The starting design is an antibody Fv, a heavy-chain variable domain (HC) paired with a light-chain one (LC), that sits against a largely helical face of an archaeal NifU family protein.

Target sequence: MTATMDAQINKALDQVRQYLRVDGGDIQFVSYDAGKGEVAVRLKGHCAGCMHAQATLKNLVEQGLKEMLGEDKIKKVVNVM

Starting design: VH: EVQLVESGGGLVKPGGSLKLSCTASGFTFSSYHMSWVRQTPEKRLEWVAFIRFGDGRTYYPDTVKGRFTISRDNAENTLYLQMSSLKSEDTAIYYCARGYFTPFAYWGLGTTLTVSS VL: DIQMTQSPSSLSASLGGRVTITCKASQDIRDYVAWYQHKPGKGPRLLIHYAFILNPGIPSRFSGSGSGRDYSFSISNLEPEDVATYYCLQFYNGYSFGAGTKLELK

Structure prediction before any mutation:
């Protein structure tokens, strides 16, 4: 049985949450646009306000999701505030 | 293309030491966790060392703790495993493996260590 | 340590057929399971991770399922290149592999 793309993305984000909890942060899965390959997330806690931390974290999340799910399915990760 | 090439295996007497190397190419080495995993003669797979990207924190199972040291040289794209106080139970094929969110996502071809009198 | 009990130890199946391999963990591992294919002279190949996510580039005839302590891995439409040994891995706490399942074709 194949899990939905939303379920796969949310499961993959468990690894990101492990990193964020060390610094008092969290990440929420918001949505996936299959047409654009775009994943929307919301950074929470300590990380929500820091632009440098947001840019680094966005790149880490994007790299990880592409590796786990494929670059044909994951094109970009955006932070929705 | 991701490539991992192990080297440095050989025949060593019990109590001896040996250092394995793994040269990486085709990816940004410093951005990935690296591990050593071995396959015993009984065809069991056993994790033996892990080094985290970034801060380089290391982890080992109890079976090798204190005897094995994993290290990395990000400038040379090379992973190492320093082994000491070798035992016959350490005889195996040693694989270098790359991970990120998933463990051991890419593997080399392995290098063989034989520990025998 | 978390033990992974993999079964069967070997199996034989026909081309085009379907096989299922199971792994039982000694405790709840919350889907932190991966499945690997290993052929002589090569390094292992990641097929499935997080119990059910197909690794990019792996054919969809490979699949995974399960939850808690009980996990399954299946191959449908068996092909000659599927002759290999298959291993499960838990990565919930440390890393533990199952003992392996050798797959042969009839």
């Amino acid at each position: 049985m194949t899990a939905t793309m939303d379920a796969q993305i949310n499961k993959a984000l468990d690894q990101v949450r492990q990193y964020l909890r060390v610094d008092g942060g969290d990440i929420q899965f918001v949505s996936y646009d299959a047409g654009k390959g775009e994943v929307a997330v919301r950074l929470k806690g300590h990380c929500a306000g820091c632009m440098h931390a947001q840019a680094t974290l966005k790149n880490l999340v994007e790299q990880g999701l592409k590796e786990m799910l494929g670059e044909d399915k994951i094109k970009k990760v955006v932070n929705v505030m | 293309e991701v490539q991992l090439v192990e080297s440095g295996g050989g025949l060593v007497k019990p109590g001896g030491s040996l250092k394995l190397s793994c040269t990486a190419s085709g990816f940004t080495f410093s951005s990935y966790h690296m591990s050593w995993v071995r396959q015993t003669p009984e065809k069991r797979l056993e994790w033996v060392a892990f080094i985290r990207f970034g801060d380089g924190r290391t982890y080992y199972p109890d079976t090798v703790k204190g005897r094995f040291t994993i290290s990395r040289d990000n400038a040379e794209n090379t992973l190492y495993l320093q082994m000491s106080s070798l035992k016959s139970e350490d005889t195996a094929i040693y694989y270098c493996a790359r991970g990120y969110f998933t463990p051991f996502a890419y593997w080399g071809l392995g290098t063989t260590l034989t520990v025998s009198s | 340590d978390i033990q992974m009990t993999q079964s069967p130890s070997s199996l034989s199946a026909s081309l085009g057929g379907r096989v299922t391999i199971t792994c039982k963990a000694s405790q709840d591992i919350r889907d932190y399971v991966a499945w690997y294919q290993h052929k002589p002279g090569k390094g292992p190949r990641l097929l499935i991770h997080y119990a059910f996510i197909l690794n990019p580039g792996i054919p969809s005839r490979f699949s995974g399922s399960g939850s808690g302590r009980d996990y399954s891995f299946s191959i449908s439409n068996l092909e000659p290149e599927d002759v290999a040994t298959y291993y499960c891995l838990q990565f919930y706490n440390g890393y533990s592999f199952g003992a392996g399942t050798k797959l042969e074709l009839k």

Structures and binding changes alike are computed rather than measured, reflecting how favorable each variant's predicted interface looks. Numbering runs sequentially along each chain, not by an antibody scheme. Binder residues carry HC or LC, and all others belong to the target.

From CDR-H3, HC Tyr100 lies against Leu60, Gln63 and Gly64, HC Phe101 covers a mostly hydrophobic patch including Val16 and Met68, and HC Arg98 forms a salt bridge with Glu67. In CDR-H1, HC Tyr32 hydrogen-bonds to Gln63 and HC His33 to Tyr19. The light chain spans Gln8, Lys11, Gln15, Met68 and Leu69.

## Candidate 1

Assume HC Tyr100→Ile + HC Tyr106→Phe + LC Pro56→Gln are introduced. Is binding predicted to drop?

Result: No, it is predicted to rise, and this becomes the best design so far.

HC Ile100 gives up the tyrosine's hydrogen bond to the Leu60 backbone but still lies against Leu60, Gln63 and Gly64. It also reaches Glu67, hydrogen-bonding through its own backbone. HC Phe106 makes no lasting contact, and LC Gln56 loses the proline's hold on Met68 and Leu69. HC Phe101 gains Ala12 and Leu65, while the HC Arg98 salt bridge and HC His33 hydrogen bond disappear. A smaller side chain may let CDR-H3 settle closer, though no single mutation can be credited.

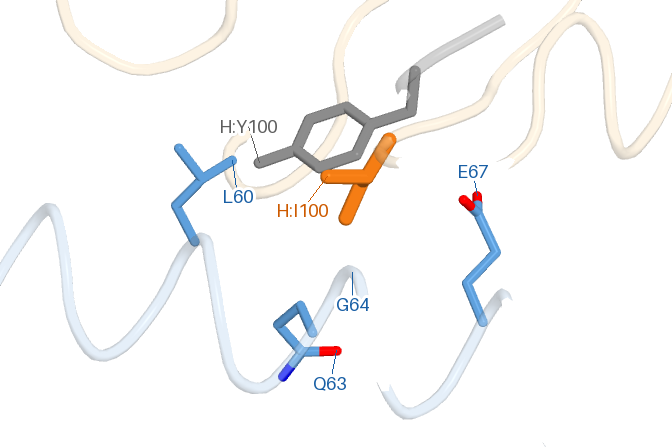
HC Tyr100→Ile beside Leu60, Gln63, Gly64 and Glu67, with the old side chain gray, the new one orange and target residues blue. The close-ups each come from a single predicted structure, whose polar contacts are dashed; the discussion ignores those that don't recur across predictions.

## Candidate 2

How does LC Ile53→Asn fare in the prediction against the best design so far?

Result: It fares far worse.

LC Ile53, in CDR-L2, rests against Gln8. The asparagine variant cannot be placed reliably on the target, so its contacts are unknown. A polar amide may be a poor replacement for that nonpolar surface.

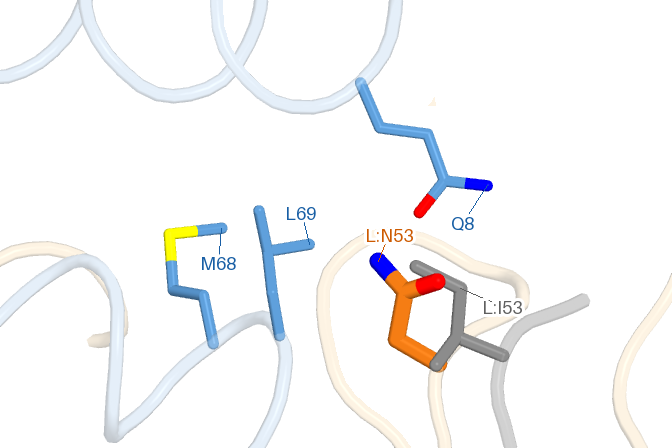
LC Ile53→Asn with Gln8, Met68 and Leu69.

## Candidate 3

Would HC Ser31→Thr hurt the binder's modelled grip?

Result: No, it is predicted to improve it, and the mutation is kept.

The CDR-H1 serine has no persistent contact, whereas threonine, one methyl group larger, grazes Leu60 and Gln63. HC Thr102 also gains a hydrogen bond to Glu67. The direct contact is so light that the benefit may come from subtly reseating the loops.

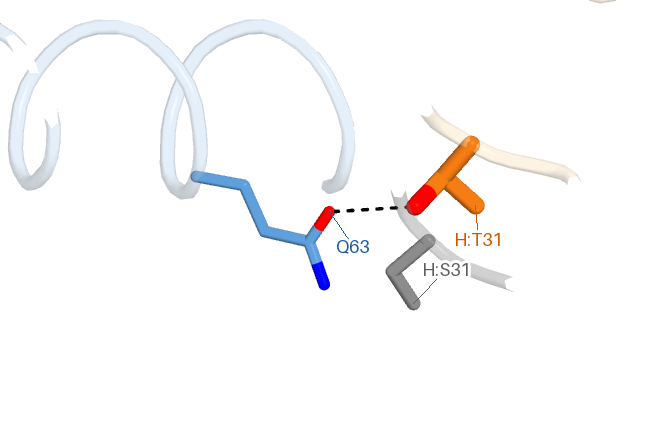
HC Ser31→Thr near Gln63.

## Candidate 4

Is HC Arg52→Met likely to make the binder stickier?

Result: Yes, it is predicted to be stickier, and it joins the best design so far.

Both side chains lie against Tyr19 from CDR-H2, and HC Tyr32 now also leans on Gln63. Methionine is long and flexible like arginine but uncharged, so it plausibly covers the ring without the cost of partly burying a charge.

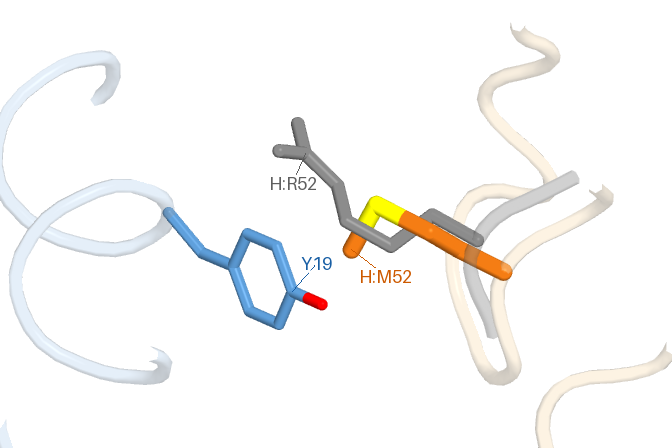
HC Arg52→Met beside Tyr19.

## Candidate 5

What does HC Thr102→Val + LC His49→Leu + LC Tyr50→Phe do to predicted binding?

Result: It impairs it severely.

HC Thr102 touches Glu67 and hydrogen-bonds to it through the backbone. Valine does neither, and HC Ile100 and HC Phe101 lose their backbone bonds to Glu67 too, although the HC Arg98 salt bridge returns. LC Leu49, in the framework, keeps the histidine's contact with Met68. LC Phe50 stays against the target but lacks the hydroxyl that bonded to Gln15. Either polar loss could be responsible.

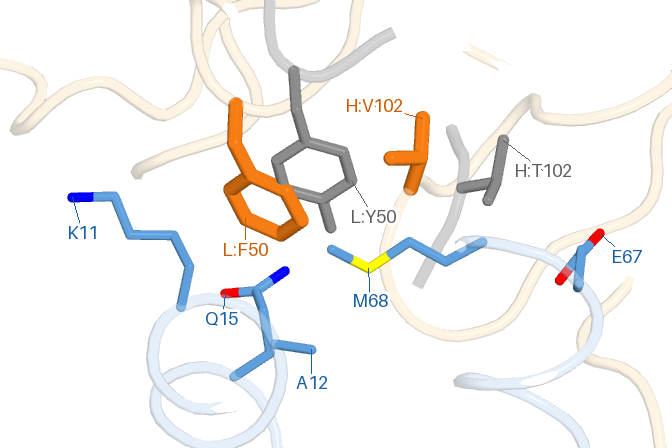
LC Tyr50→Phe and HC Thr102→Val with Lys11, Ala12, Gln15, Glu67 and Met68.

## Candidate 6

Does HC Thr102→His help or hurt in the prediction?

Result: It hurts badly.

No dependable bound arrangement emerges. Histidine can hydrogen-bond, but its ring is much bulkier than threonine, which suggests that polarity alone is not enough this close to Glu67.

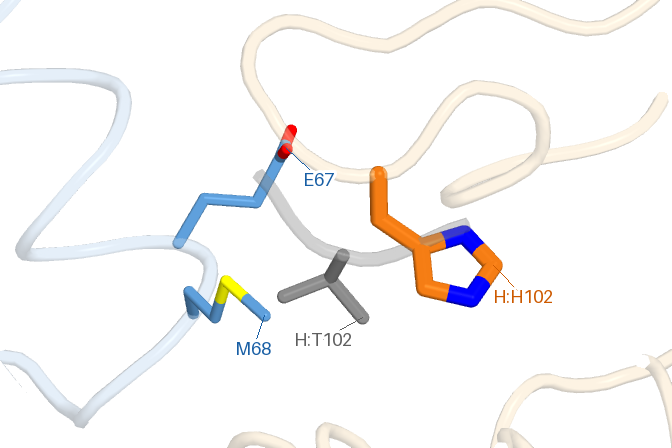
HC Thr102→His with Glu67 and Met68.

## Candidate 7

Suppose LC Tyr32→Trp is introduced. Is binding predicted to drop?

Result: Yes, it is predicted to drop.

The CDR-L1 tyrosine rests on Lys11 and hydrogen-bonds to its backbone. Tryptophan spreads across Lys11, Asp14 and Gln15 but loses that bond, and HC Tyr32 eases away from Gln63. Broader contact apparently cannot replace a well-placed hydroxyl.

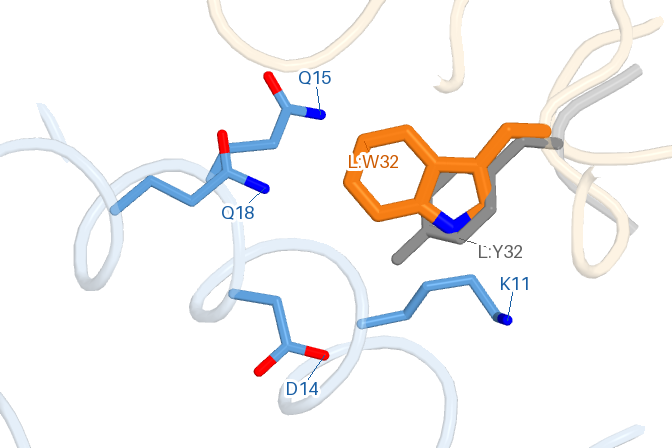
LC Tyr32→Trp with Lys11, Asp14, Gln15 and Gln18.

## Candidate 8

How does HC Tyr32→Trp + LC Tyr32→Thr + LC Ile53→Thr compare with the best design so far?

Result: It is predicted to fare much worse.

The mutations remove the tyrosines that hydrogen-bond to Gln63 and Lys11, along with the isoleucine against Gln8. The resulting complex is too uncertain to read, and the damage cannot be divided among them.

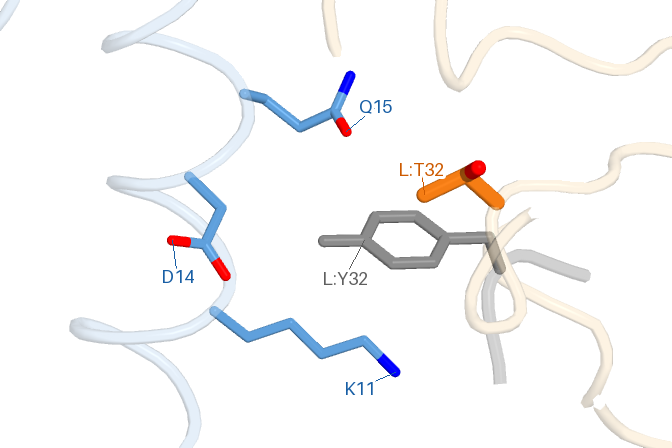
LC Tyr32→Thr with Lys11, Asp14 and Gln15.

## Candidate 9

Would HC Ile100→Val + LC Tyr32→Ile + LC Tyr50→Met hurt the binder's grip?

Result: Yes, it is predicted to weaken it greatly.

HC Val100 only brushes Gln15 and Glu67, leaving the isoleucine's place against Leu60, Gln63 and Gly64. LC Ile32 touches Gln15 instead of bonding to Lys11, and LC Met50 keeps Lys11 and Met68 but loses the Gln15 hydrogen bond. LC Arg30 also loses its backbone bond to Lys11. With both chains disturbed, no one mutation can be blamed.

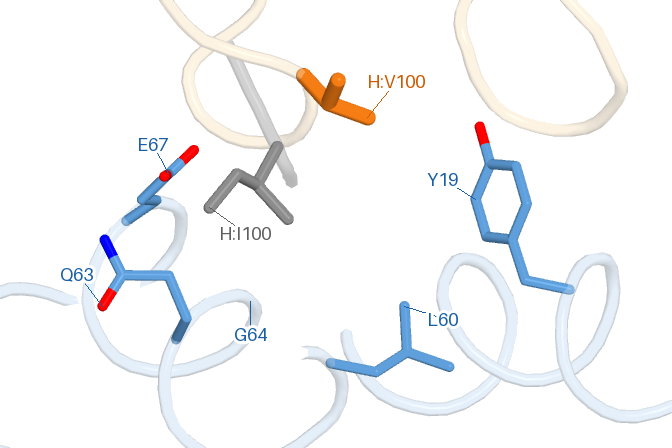
HC Ile100→Val with Tyr19, Leu60, Gln63, Gly64 and Glu67.

## Candidate 10

Is HC Gly54→Asn + HC Ile100→Leu + LC Tyr32→Trp likely to make the binder stickier?

Result: No, it is predicted to be far less sticky.

HC Gly54 has no regular target contact, while the other positions engage Glu67 and Lys11. The variant's placement is unreliable, so contacts cannot explain the result. LC Tyr32→Trp is unfavorable alone and may contribute.

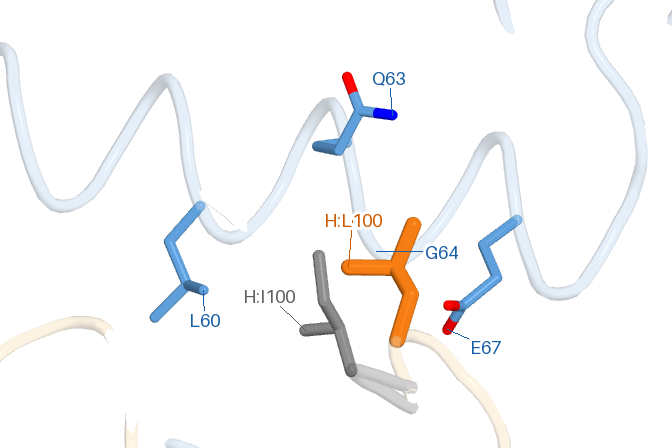
HC Ile100→Leu, laid onto the earlier design's pose, with Leu60, Gln63, Gly64 and Glu67.

## Candidate 11

What does HC Ile100→Leu alone do to predicted binding?

Result: It impairs it sharply.

Leucine still meets Leu60, Gln63 and Gly64 but lets go of Glu67, and the backbone bonds from HC positions 100, 101 and 102 all vanish. The HC Arg98 salt bridge reappears without rescuing the design. Leucine and isoleucine differ only in branching, so isoleucine's exact shape probably helps hold the loop backbone toward Glu67.

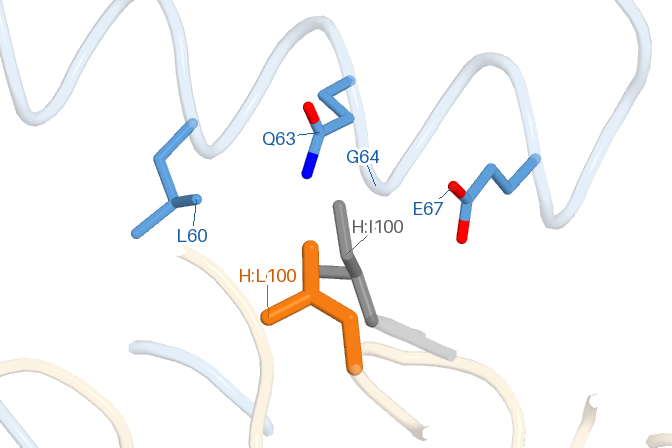
HC Ile100→Leu with Leu60, Gln63, Gly64 and Glu67.

## Candidate 12

Does LC Tyr50→Asp help or hurt?

Result: It is predicted to hurt a great deal.

The CDR-L2 tyrosine lies against Lys11 and Met68 and hydrogen-bonds to Gln15. Aspartate forms a salt bridge with Lys11 but loses Met68 and Gln15, and HC Ile100 packs less against Glu67. An exposed charge pair seems a poor trade for a ring that bridges two helices.

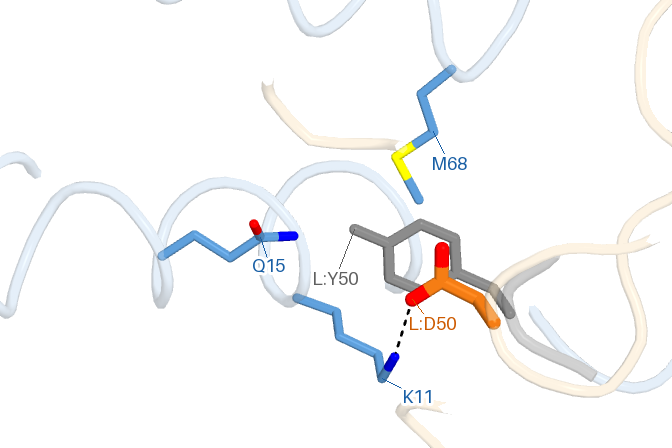
LC Tyr50→Asp with Lys11, Gln15 and Met68.

## Candidate 13

Assume LC Phe52→Tyr is introduced. Is binding predicted to drop?

Result: No, it is predicted to stay about level, and the phenylalanine is retained.

LC Phe52 only skims Met1, and tyrosine finds no lasting partner. HC Ile100 loses some contact with Glu67, but its backbone bond survives. At this edge of the interface, an added hydroxyl appears to matter little.

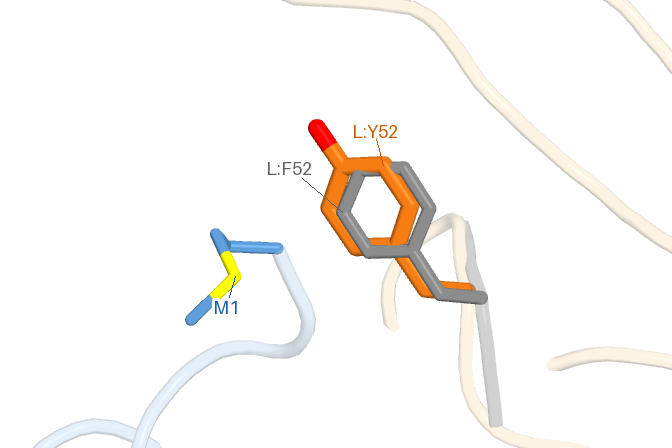
LC Phe52→Tyr near Met1.

## Candidate 14

How does LC Tyr50→Val fare against the best design so far?

Result: Its predicted binding is far worse.

Valine keeps Met68 but reaches neither Lys11 nor Gln15. HC Phe101 slips off Met68, and a new hydrogen bond from LC Tyr32 to Asp14 does not compensate. Every replacement tried at LC position 50 loses the Gln15 bond, suggesting that both tyrosine's reach and its hydroxyl matter.

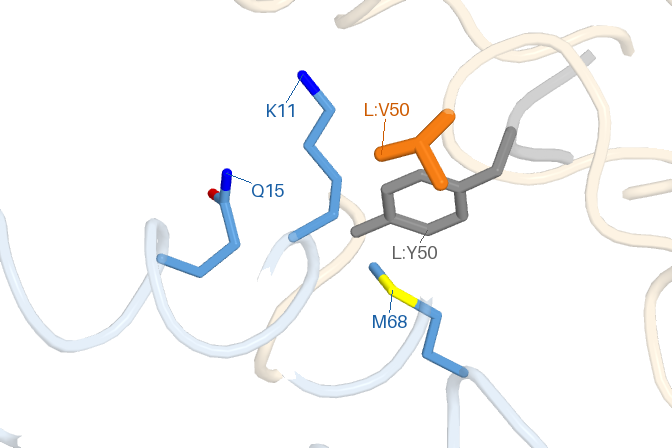
LC Tyr50→Val with Lys11, Gln15 and Met68.

## Candidate 15

Would HC Thr102→Pro hurt the binder's modelled grip?

Result: Yes, it is predicted to weaken it drastically.

The prediction settles on no trustworthy complex. Proline lacks a backbone NH and so cannot donate the hydrogen bond that threonine offers Glu67. Its rigid ring may also reshape the loop.

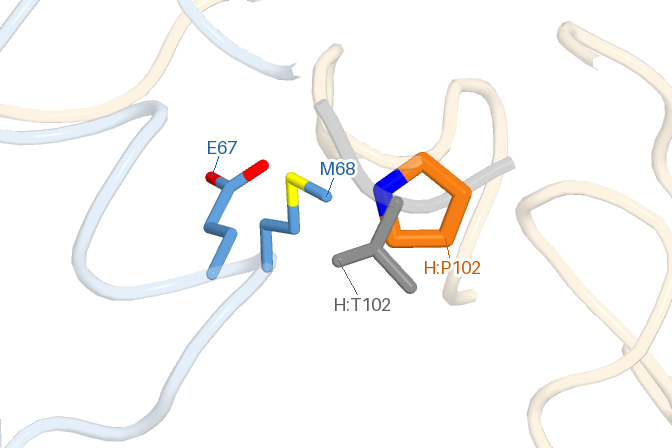
HC Thr102→Pro with Glu67 and Met68.

## Candidate 16

Is HC Gly99→Pro likely to make the binder stickier?

Result: No, it is expected to be much less sticky.

HC Gly99 makes only glancing contact with Glu67, but it directly precedes the stretch that bonds to it. The variant's position on the target is unresolved. Proline may forbid a backbone shape that flexible glycine allows.

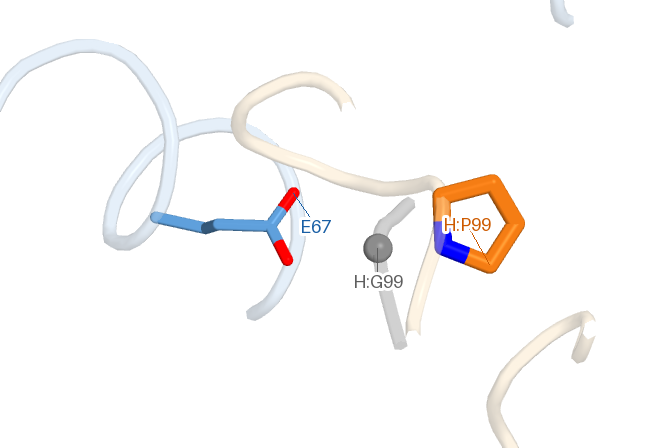
HC Gly99→Pro, laid onto the earlier design's pose, with Glu67.

## Candidate 17

What does HC Phe101→Leu do to predicted binding?

Result: It leaves it about unchanged, and the mutation is not carried forward.

Leucine gives up Ala12, Val61 and Met68 but keeps Val16, Gly64, Leu65 and the backbone bond to Glu67. Elsewhere, HC Thr31 and HC Phe53 pick up Asn59 and HC Arg57 meets Val22, perhaps offsetting the losses. This patch seems to accept a sizable hydrophobic group without requiring a ring.

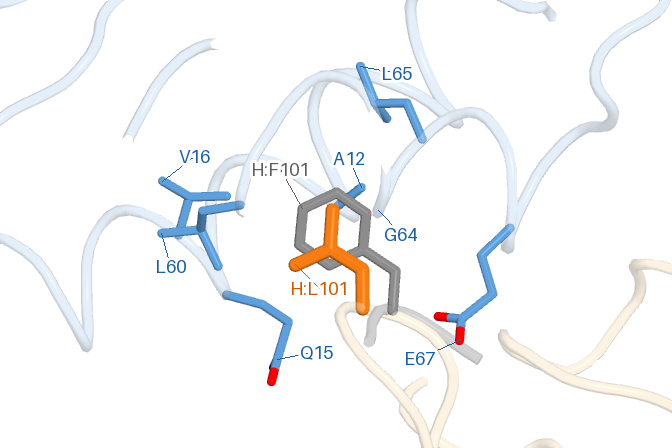
HC Phe101→Leu with Ala12, Gln15, Val16, Leu60, Gly64, Leu65 and Glu67.

## Candidate 18

Does HC Tyr32→Phe + LC Phe52→Gly + LC Ile53→Thr help or hurt?

Result: It is predicted to hurt severely.

HC Phe32 still leans on Gln63 but cannot hydrogen-bond to it. LC Gly52 is out of contact, and LC Thr53 scarcely reaches Gln8. HC Ile100 and HC Phe101 lose their backbone bonds to Glu67 as the HC Arg98 salt bridge returns. Changes on the flanks may therefore unseat the center, though which one does so is unclear.

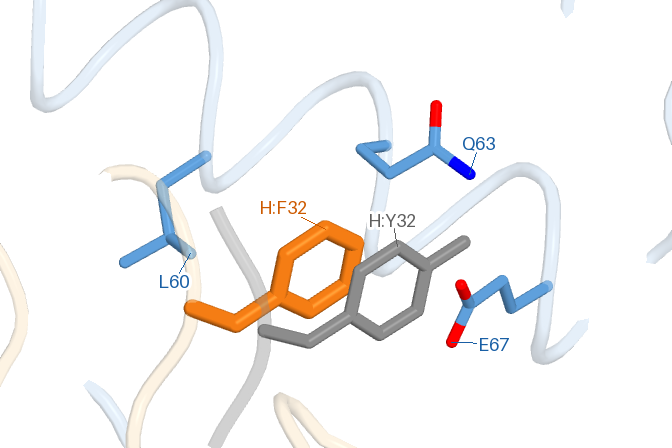
HC Tyr32→Phe with Leu60, Gln63 and Glu67.

## The best design and what the target wants

The overall best is candidate 4, carrying HC Ser31→Thr + HC Arg52→Met + HC Tyr100→Ile + HC Tyr106→Phe + LC Pro56→Gln. It is predicted to bind far better than the start, although its modelled interface is only moderately confident.

Final design: VH: EVQLVESGGGLVKPGGSLKLSCTASGFTFSTYHMSWVRQTPEKRLEWVAFIMFGDGRTYYPDTVKGRFTISRDNAENTLYLQMSSLKSEDTAIYYCARGIFTPFAFWGLGTTLTVSS VL: DIQMTQSPSSLSASLGGRVTITCKASQDIRDYVAWYQHKPGKGPRLLIHYAFILNQGIPSRFSGSGSGRDYSFSISNLEPEDVATYYCLQFYNGYSFGAGTKLELK

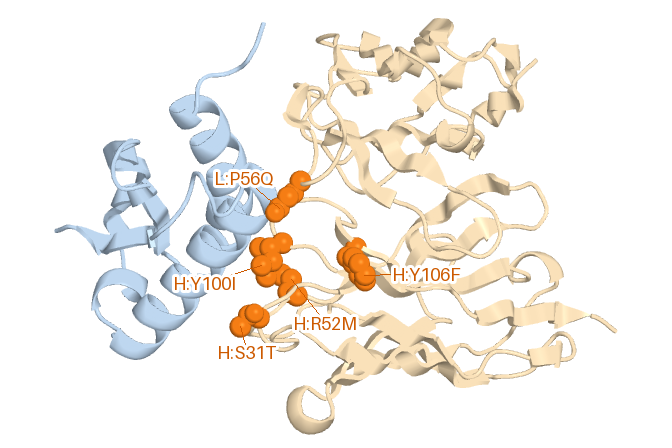
The whole final complex, with the target pale blue, the binder pale orange and side chains that differ from the start as orange spheres.

Above all, the predictions favor a CDR-H3 whose backbone hydrogen-bonds to Glu67. That arrangement goes with flexible HC Gly99, isoleucine specifically at HC 100, a sizable hydrophobe such as phenylalanine or leucine at HC 101, and small, polar HC Thr102. Designs that reach Glu67 through the HC Arg98 salt bridge instead all fare worse.

Around that center, they favor LC Tyr32 bonding to the Lys11 backbone, LC Tyr50 bonding to Gln15 while covering Met68, and nonpolar LC Ile53 against Gln8. On the heavy chain, they prefer threonine to serine at HC 31 and uncharged methionine at HC 52 beside Tyr19. HC Tyr32, bonding to Gln63, also looks worth keeping, though it is only ever changed alongside other residues. HC Asp55 sits near the like-charged Asp23, a possible liability that remains untested.

The predictions disfavor proline at HC 99 or 102, a bulky ring at HC 102, even conservative swaps at HC 100, a polar residue at LC 53, and trading the hydrogen-bonding light-chain tyrosines for broader contact or a charge pair.